Designing a nanobody against a Thermoplasma Pcc1-like subunit

The site on this Pcc1-like subunit of the Thermoplasma KEOPS complex poses a mixed chemical problem. A strand offers backbone hydrogen bonds, a neighbouring helix adds a greasy surface, and charged side chains lie around both. A binder has to cover the nonpolar patch without stranding the polar groups. All structures and binding effects here are computational predictions, with no experimental measurement behind them.

Target sequence: MQVKLYLDGYQYRILRPDVEGRYGKADVSLHSEGGSFYIYIEAPDTGSLRTSLSSIARLFHVIDRMEGLING

Starting nanobody: EVQLVESGGGLVQAGDSLRLSCTASGRISSTSIFAWFRQAPGKEREFVSVIRWGSGSTDYADSVRGRFSISADSAKNTVYLQMNSLKPEDTAVYYCAVGLGGFTSSDSIEELYLHWGQGTQVTVSS

Here is the predicted structure of the unmutated complex.
Amino acid sequence: MQVKLYLDGYQYRILRPDVEGRYGKADVSLHSEGGSFYIYIEAPDTGSLRTSLSSIARLFHVIDRMEGLING
Amino acid sequence: EVQLVESGGGLVQAGDSLRLSCTASGRISSTSIFAWFRQAPGKEREFVSVIRWGSGSTDYADSVRGRFSISADSAKNTVYLQMNSLKPEDTAVYYCAVGLGGFTSSDSIEELYLHWGQGTQVTVSS
């Protein structure tokens, strides 16, 4: 199973240090092509996909929380 | 941090219409998707509809296609769900959610959604 999750330039920049890697059986990579930014997930099954999405969502929440502290 | 507030739920009779609203606070990326999910008593939460924030393209669960319409007002950071021809089986708590955009077939996966509202009750009596 292969999924692209589109990002804006801000999201791409803040995720770039931490998002790539292997999440259980899923491979997660970050791409910048033709002005488009996206996370690419390759997973063998739906369960692995859901696990990787949950991990990515957690990372976004951590970054959002850090951003609130810095900007506040 | 994004916060979502739903409103517009209520008690109506079968055949009636209702319009739900979901207002987002905070920064919303043009690549985001907004969705409505619903949860009936004793059932798992299910996908209802999605709209892509930037493009405005929409999709619907088969059970509501042709009866429900999702729309957005980007100036107000608000998403709407127009519910027509309501049936008792539409009774549920309706949740608004915002998440990462992807393939259309993946838009119903709850793990895509980063922020969720508290829900608004819709009750359709026969």

Numbering runs sequentially along each chain rather than following an antibody scheme. At the outset, the binder's CDR1 sits by the target's Y6 to Y10, while CDR3 spans the strand at L5 and Y6 and the helix from R50 to D64. Each variant is built on the running best, initially the starting design.

1. Swap in E111Y and the binder is predicted to end up weaker. In CDR3, E111 forms a salt bridge with the target's R50 and lies against both R50 and L53. Tyrosine gives up the negative charge, a likely cost beside an arginine, though the variant cannot be placed reliably enough to see what the ring does.

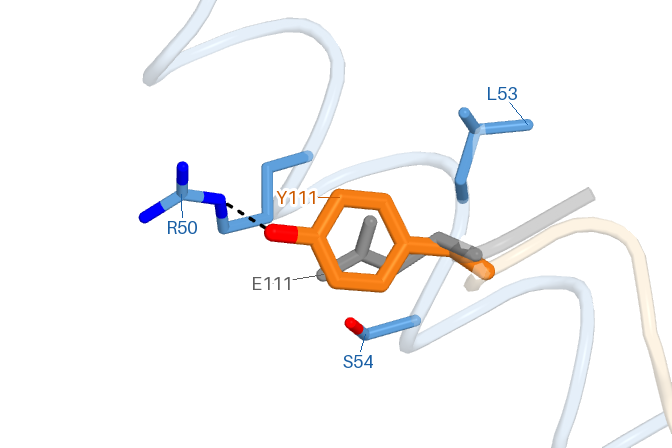
E111Y beside the target's R50, L53 and S54, with the old side chain gray, the new one orange and target residues blue. These views use one predicted model apiece and draw its polar contacts as dashes; some don't hold up in repeat predictions, and the text doesn't count them.

2. If L114S is introduced, the predicted verdict for binding is improvement. In CDR3, leucine touches the target's A57 and F60; serine drops F60 but keeps A57 and the backbone hydrogen bond to H61. The binder's L112 leaves the target's L53, but its N-terminus engages: E1 meets the target's D64 and R65, and V2 makes a backbone hydrogen bond to D64. The smaller residue may let the binder settle differently. L114S is carried forward.

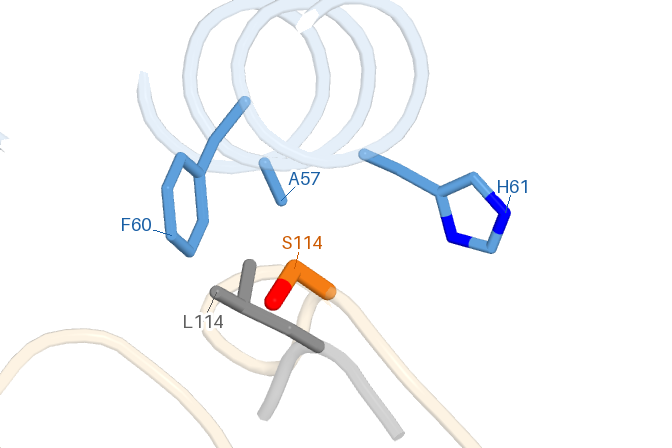
L114S with the target's A57, F60 and H61.

3. What the S29R variant does to predicted binding, relative to the running best, is reduce it sharply. S29 in CDR1 hydrogen-bonds to the target's D8. Arginine might seem a natural partner for aspartate, but no dependable pose emerges; perhaps it is too long for a spot that serine already reaches.

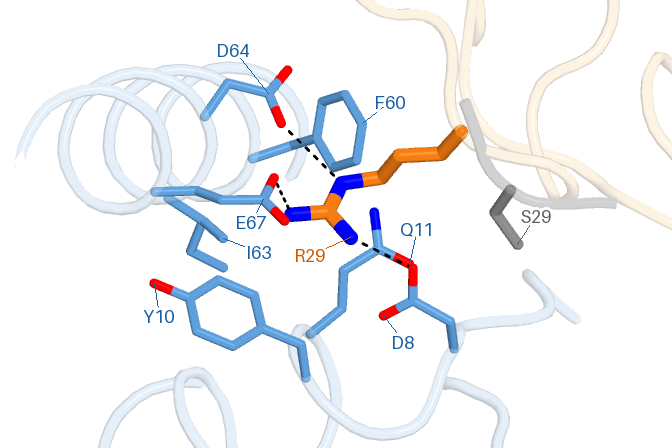
S29R with nearby target residues, including D8, Y10 and Q11.

4. It would seem that T31R leaves predicted affinity for the target far lower. T31 in CDR1 nestles against the target's Y6 and L7, hydrogen-bonding to the Y6 backbone and to Q11. The arginine variant has no trustworthy placement. A long, charged side chain probably cannot reproduce these short-range interactions.

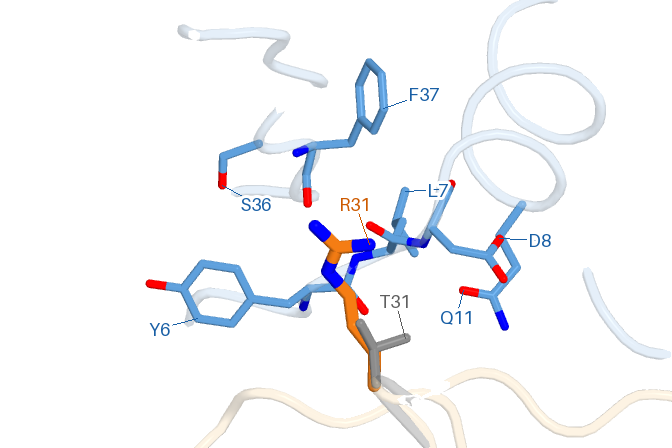
T31R laid onto the earlier design's pose, near the target's Y6, L7, D8 and Q11.

5. Grafting H115Q onto the running best greatly loosens its modelled grip. H115 in CDR3 rests against the target's F60, H61 and D64 and hydrogen-bonds to D64. Glutamine can also donate a hydrogen bond, so the flat ring may matter too, although the variant's position is too uncertain to confirm that.

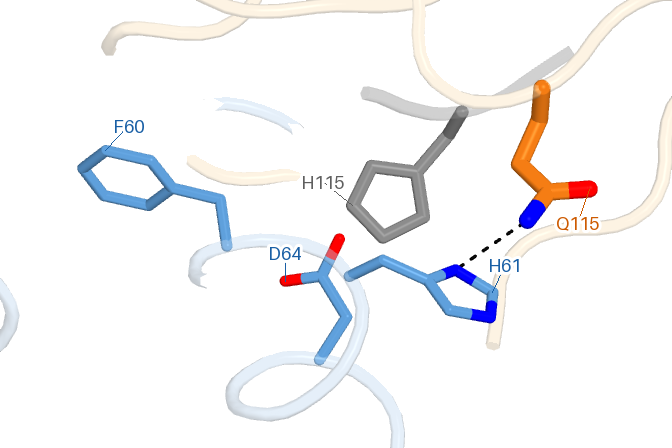
H115Q with the target's F60, H61 and D64.

6. Swap in L112E and the computed result is a much weaker binder. L112 in CDR3 covers L5 on the target's strand. Glutamate would bring a charge to that hydrocarbon surface, presumably shedding water without gaining a partner, and the model finds no convincing arrangement for the complex.

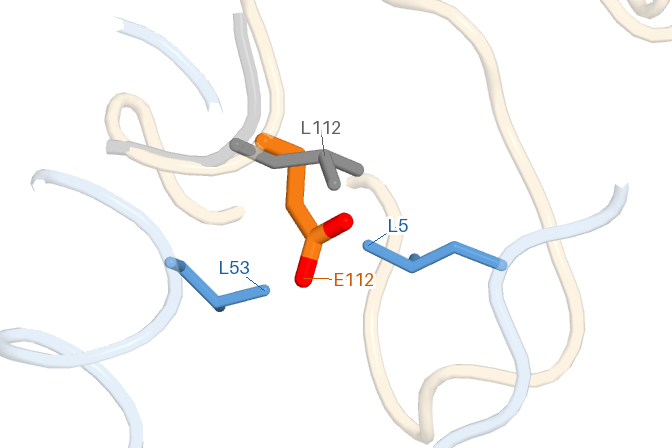
L112E laid onto the earlier design's pose, near the target's L5 and L53.

7. If L100I is introduced, the forecast for binding is severe impairment. L100 in CDR3 bridges the target's L7 and F60, linking loop to helix. Isoleucine is just as greasy but branches closer to the backbone. With no reliable pose to inspect, the best inference is that this position reads shape as well as hydrophobicity.

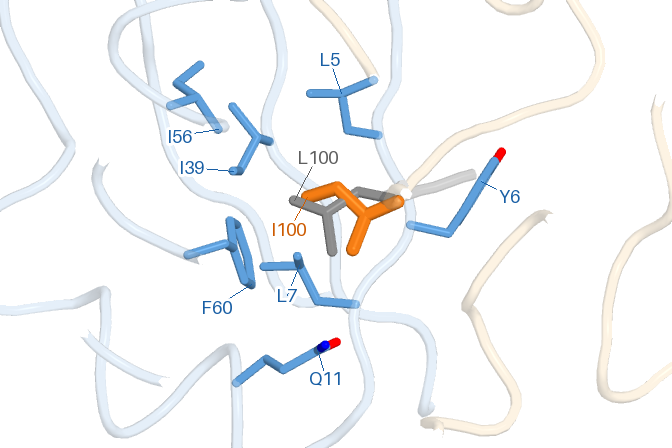
L100I among target residues including L5, L7 and F60.

8. The R27P variant is expected to reduce binding drastically. R27 in CDR1 forms a salt bridge with the target's D8 and leans on Y10. Proline offers neither the charge nor the reach, and it constrains the backbone. Any of these could explain why the variant has no well-defined bound position.

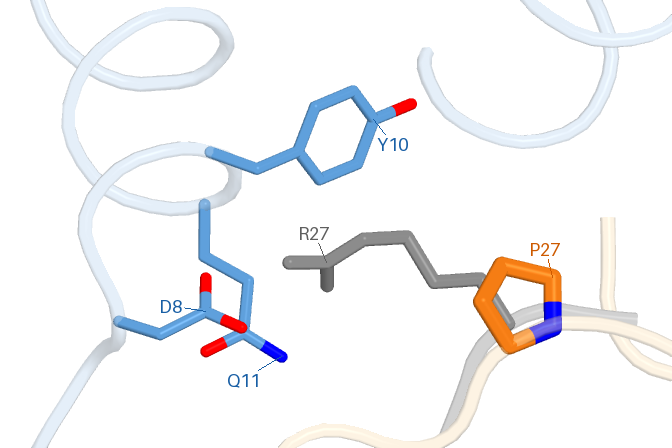
R27P laid onto the earlier design's pose, near the target's D8, Y10 and Q11.

9. It would seem that G101I leaves computed affinity much lower. G101 in CDR3 makes a main-chain hydrogen bond with the backbone of the target's Y6. A bulky, beta-branched residue may hinder that close approach or alter the loop, but the variant's pose is too doubtful to say which.

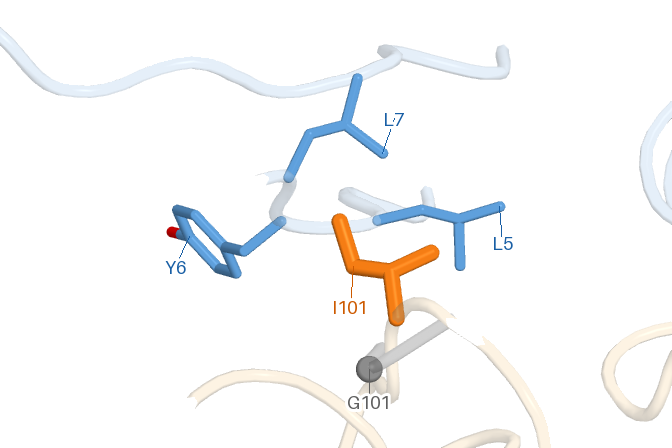
G101I laid onto the earlier design's pose, near the target's L5, Y6 and L7.

10. Grafting I109W onto the running best improves its predicted grip. Isoleucine at this CDR3 position touches the target's R50 and L53; tryptophan keeps both and extends to T46 and L49. The broad indole plausibly covers more of the helix's nonpolar surface. Elsewhere, the binder's S114 gains the target's F60, while binder T31 loses its hydrogen bond to Q11 and binder F103 parts from V3. I109W is carried forward.

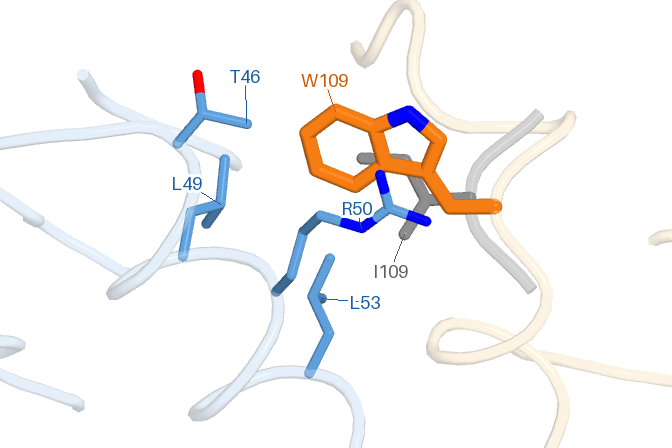
I109W with the target's T46, L49, R50 and L53.

11. Swap in W109T and the binder ends up far weaker in the prediction. Threonine is too short to span the target's T46, L49, R50 and L53 as tryptophan does, and the complex is no longer modelled with any assurance. Taken with isoleucine, this suggests that the position rewards a large hydrophobic surface.

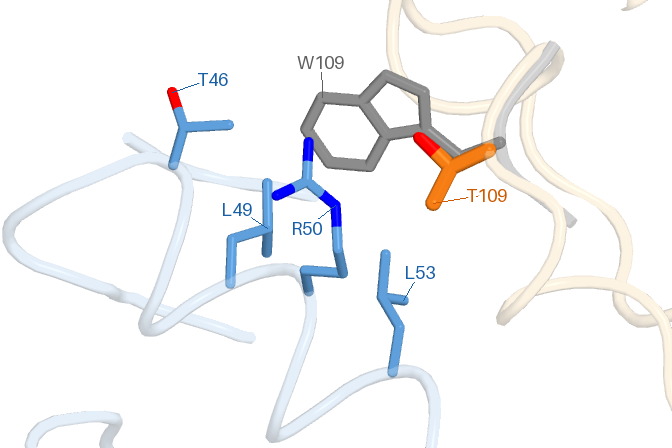
W109T with the target's T46, L49, R50 and L53.

12. If S29I is introduced, the modelled verdict is heavy impairment. The binder's serine sits against the target's D8 and hydrogen-bonds to it. Isoleucine adds bulk and has no side-chain donor for the carboxylate. Either could be responsible, since no credible pose is available.

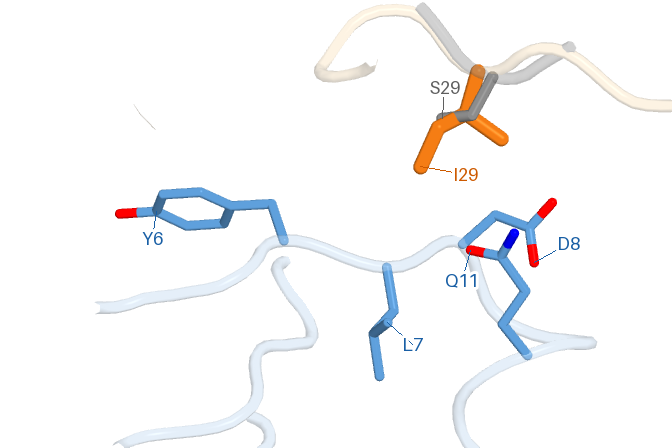
S29I with the target's Y6, L7, D8 and Q11.

13. What S29H does to computed binding is cut it steeply. Histidine keeps the hydrogen bond to the target's D8 and also reaches Y10 and Q11, and the binder's T31 picks up L7 and a hydrogen bond to Q11. However, binder R27 loses its salt bridge to D8, T31 its bond to the Y6 backbone, and S114 its contact with F60. A larger residue apparently disturbs its neighbours, which would also fit the arginine and isoleucine results.

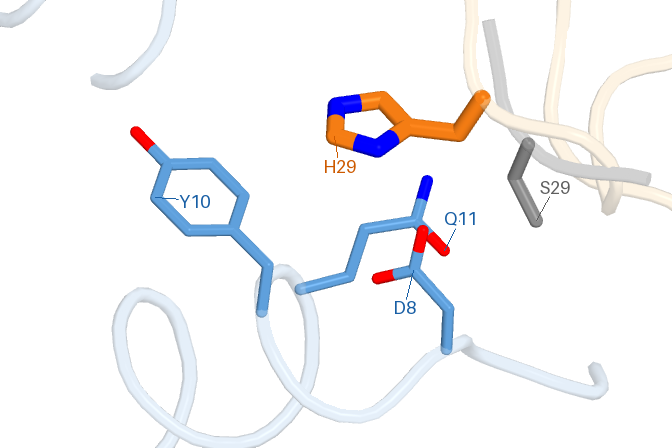
S29H with the target's D8, Y10 and Q11.

14. It would seem that L112W leaves predicted affinity far lower. Tryptophan retains leucine's contact with the target's L5 and adds V3 and L53, but the binder's L100 loses its own hold on L5. The ring may be crowding a neighbour, though the contacts hardly account for so large a drop.

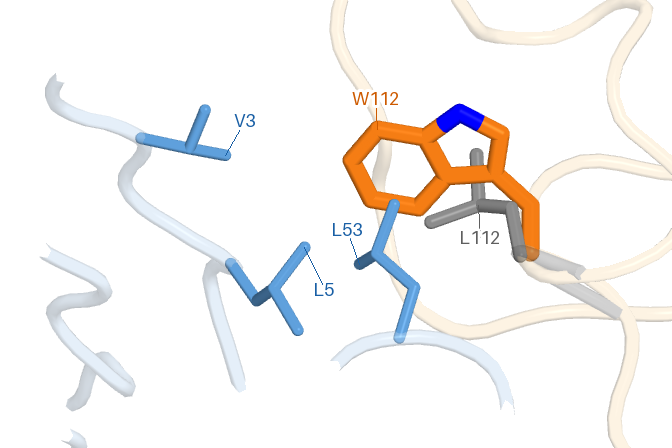
L112W with the target's V3, L5 and L53.

15. Grafting E111Y onto the running best, which now carries L114S + I109W, markedly loosens its computed grip. Glutamate lies along the target's R50, L53 and S54. Tyrosine still touches R50 and S54 but gives up L53 and the salt bridge to R50. Both tests of this substitution suggest that a ring cannot replace the charge pair.

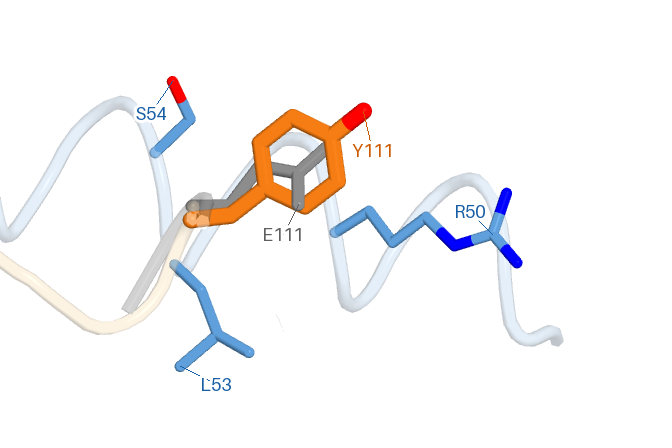
E111Y with the target's R50, L53 and S54.

16. Swap in S114V and the binder is expected to be much weaker. Valine keeps the target's A57 and F60 and adds H61, while binder S29, F103 and L112 gain contacts with the target's Q11, V3 and L53, respectively. Yet binder E1 and V2 let go of the target's D64, and binder L100 loses L7. Those N-terminal contacts are also absent with leucine here, so a small, polar residue may be what permits them.

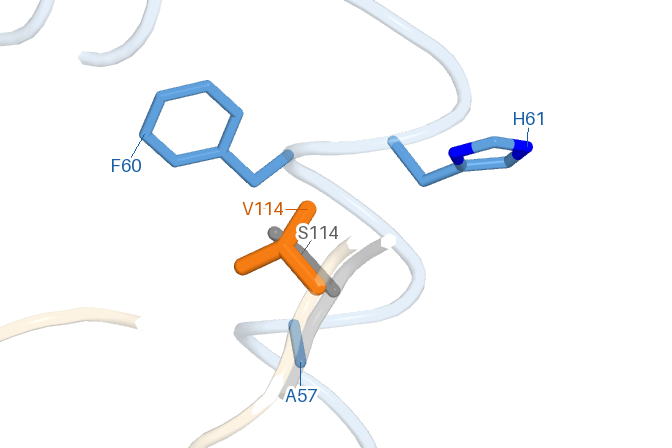
S114V with the target's A57, F60 and H61.

17. If R27E is introduced, the predicted verdict is serious impairment. The binder's arginine pairs with the target's D8 and lies against Y10; glutamate would set like charges side by side, and the binding mode becomes uncertain. Proline and glutamate both forfeit the salt bridge, which points to the positive charge as important.

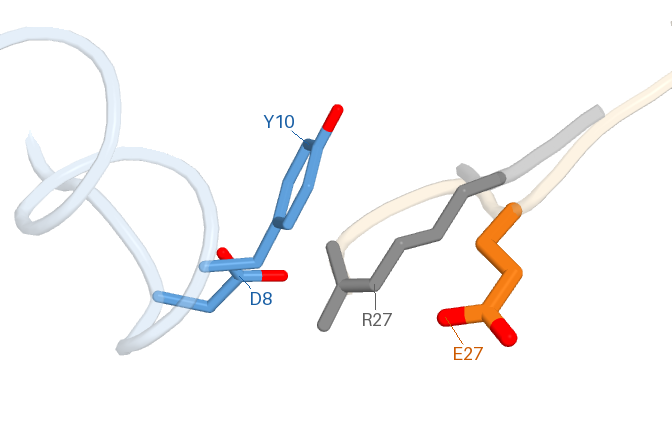
R27E laid onto the earlier design's pose, near the target's D8 and Y10.

18. What the S106V variant does to predicted binding is improve it. Serine at this CDR3 position only grazes the target's L53, and valine brushes both L49 and L53. A nonpolar side chain may suit the edge of this leucine patch, but such faint contacts explain little. S106V is carried forward.

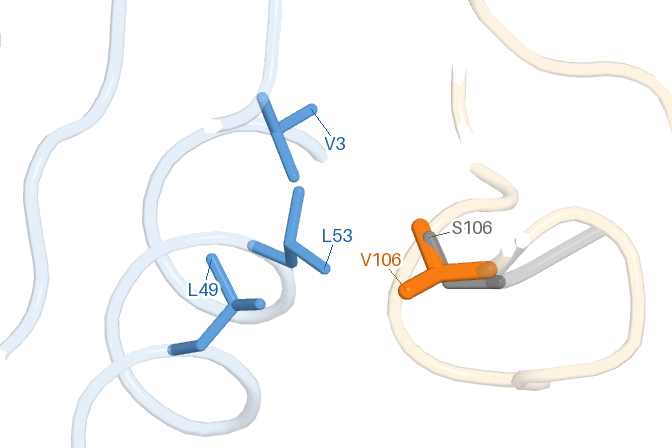
S106V with the target's V3, L49 and L53.

19. It would seem that G101R leaves modelled affinity lower. Arginine preserves the binder's main-chain hydrogen bond with the target's Y6 and adds contact with that residue, but binder L112 comes away from the target's L5. A side chain can therefore coexist with the bond, though this result and isoleucine's suggest that it costs something in the fit of CDR3.

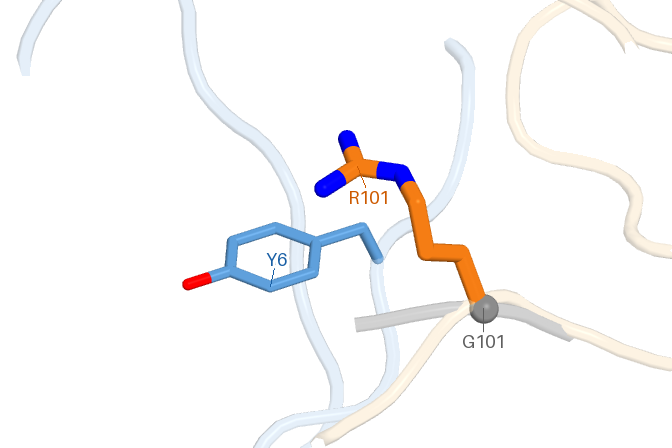
G101R with the target's Y6.

The best design overall carries L114S + I109W + S106V. It is predicted to bind far better than the starting nanobody, with a confidently modelled interface.

Final sequence: EVQLVESGGGLVQAGDSLRLSCTASGRISSTSIFAWFRQAPGKEREFVSVIRWGSGSTDYADSVRGRFSISADSAKNTVYLQMNSLKPEDTAVYYCAVGLGGFTSVDSWEELYSHWGQGTQVTVSS

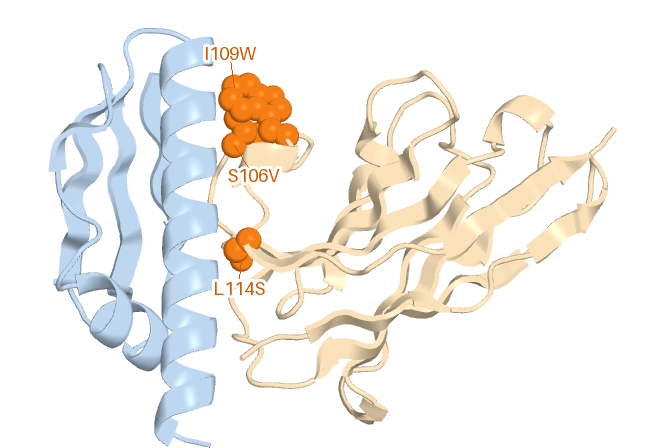
The final complex, with the target pale blue, the binder pale orange and side chains that differ from the start as orange spheres.

Along the target's strand and loop, the predictions favor a close, exact fit. The binder needs a positive R27 for the target's D8, a small S29 beside it, and T31 and G101 to hydrogen-bond with the Y6 backbone. Leucines at binder positions 100 and 112 suit the nonpolar surface formed by the target's L5, L7 and F60.

Along the helix, they favor a large aromatic at binder position 109 over the target's T46, L49, R50 and L53, valine nearby at 106, and an acidic E111 for R50. Farther along, a small S114 faces the target's A57 and F60, while H115 and the binder's N-terminus engage D64. The predictions argue against breaking either salt bridge, putting charge against the target's L5, making even conservative swaps at binder positions 100 and 115, or adding bulk at 29, 31, 101, 112 and 114, where any extra contacts seen come with losses elsewhere.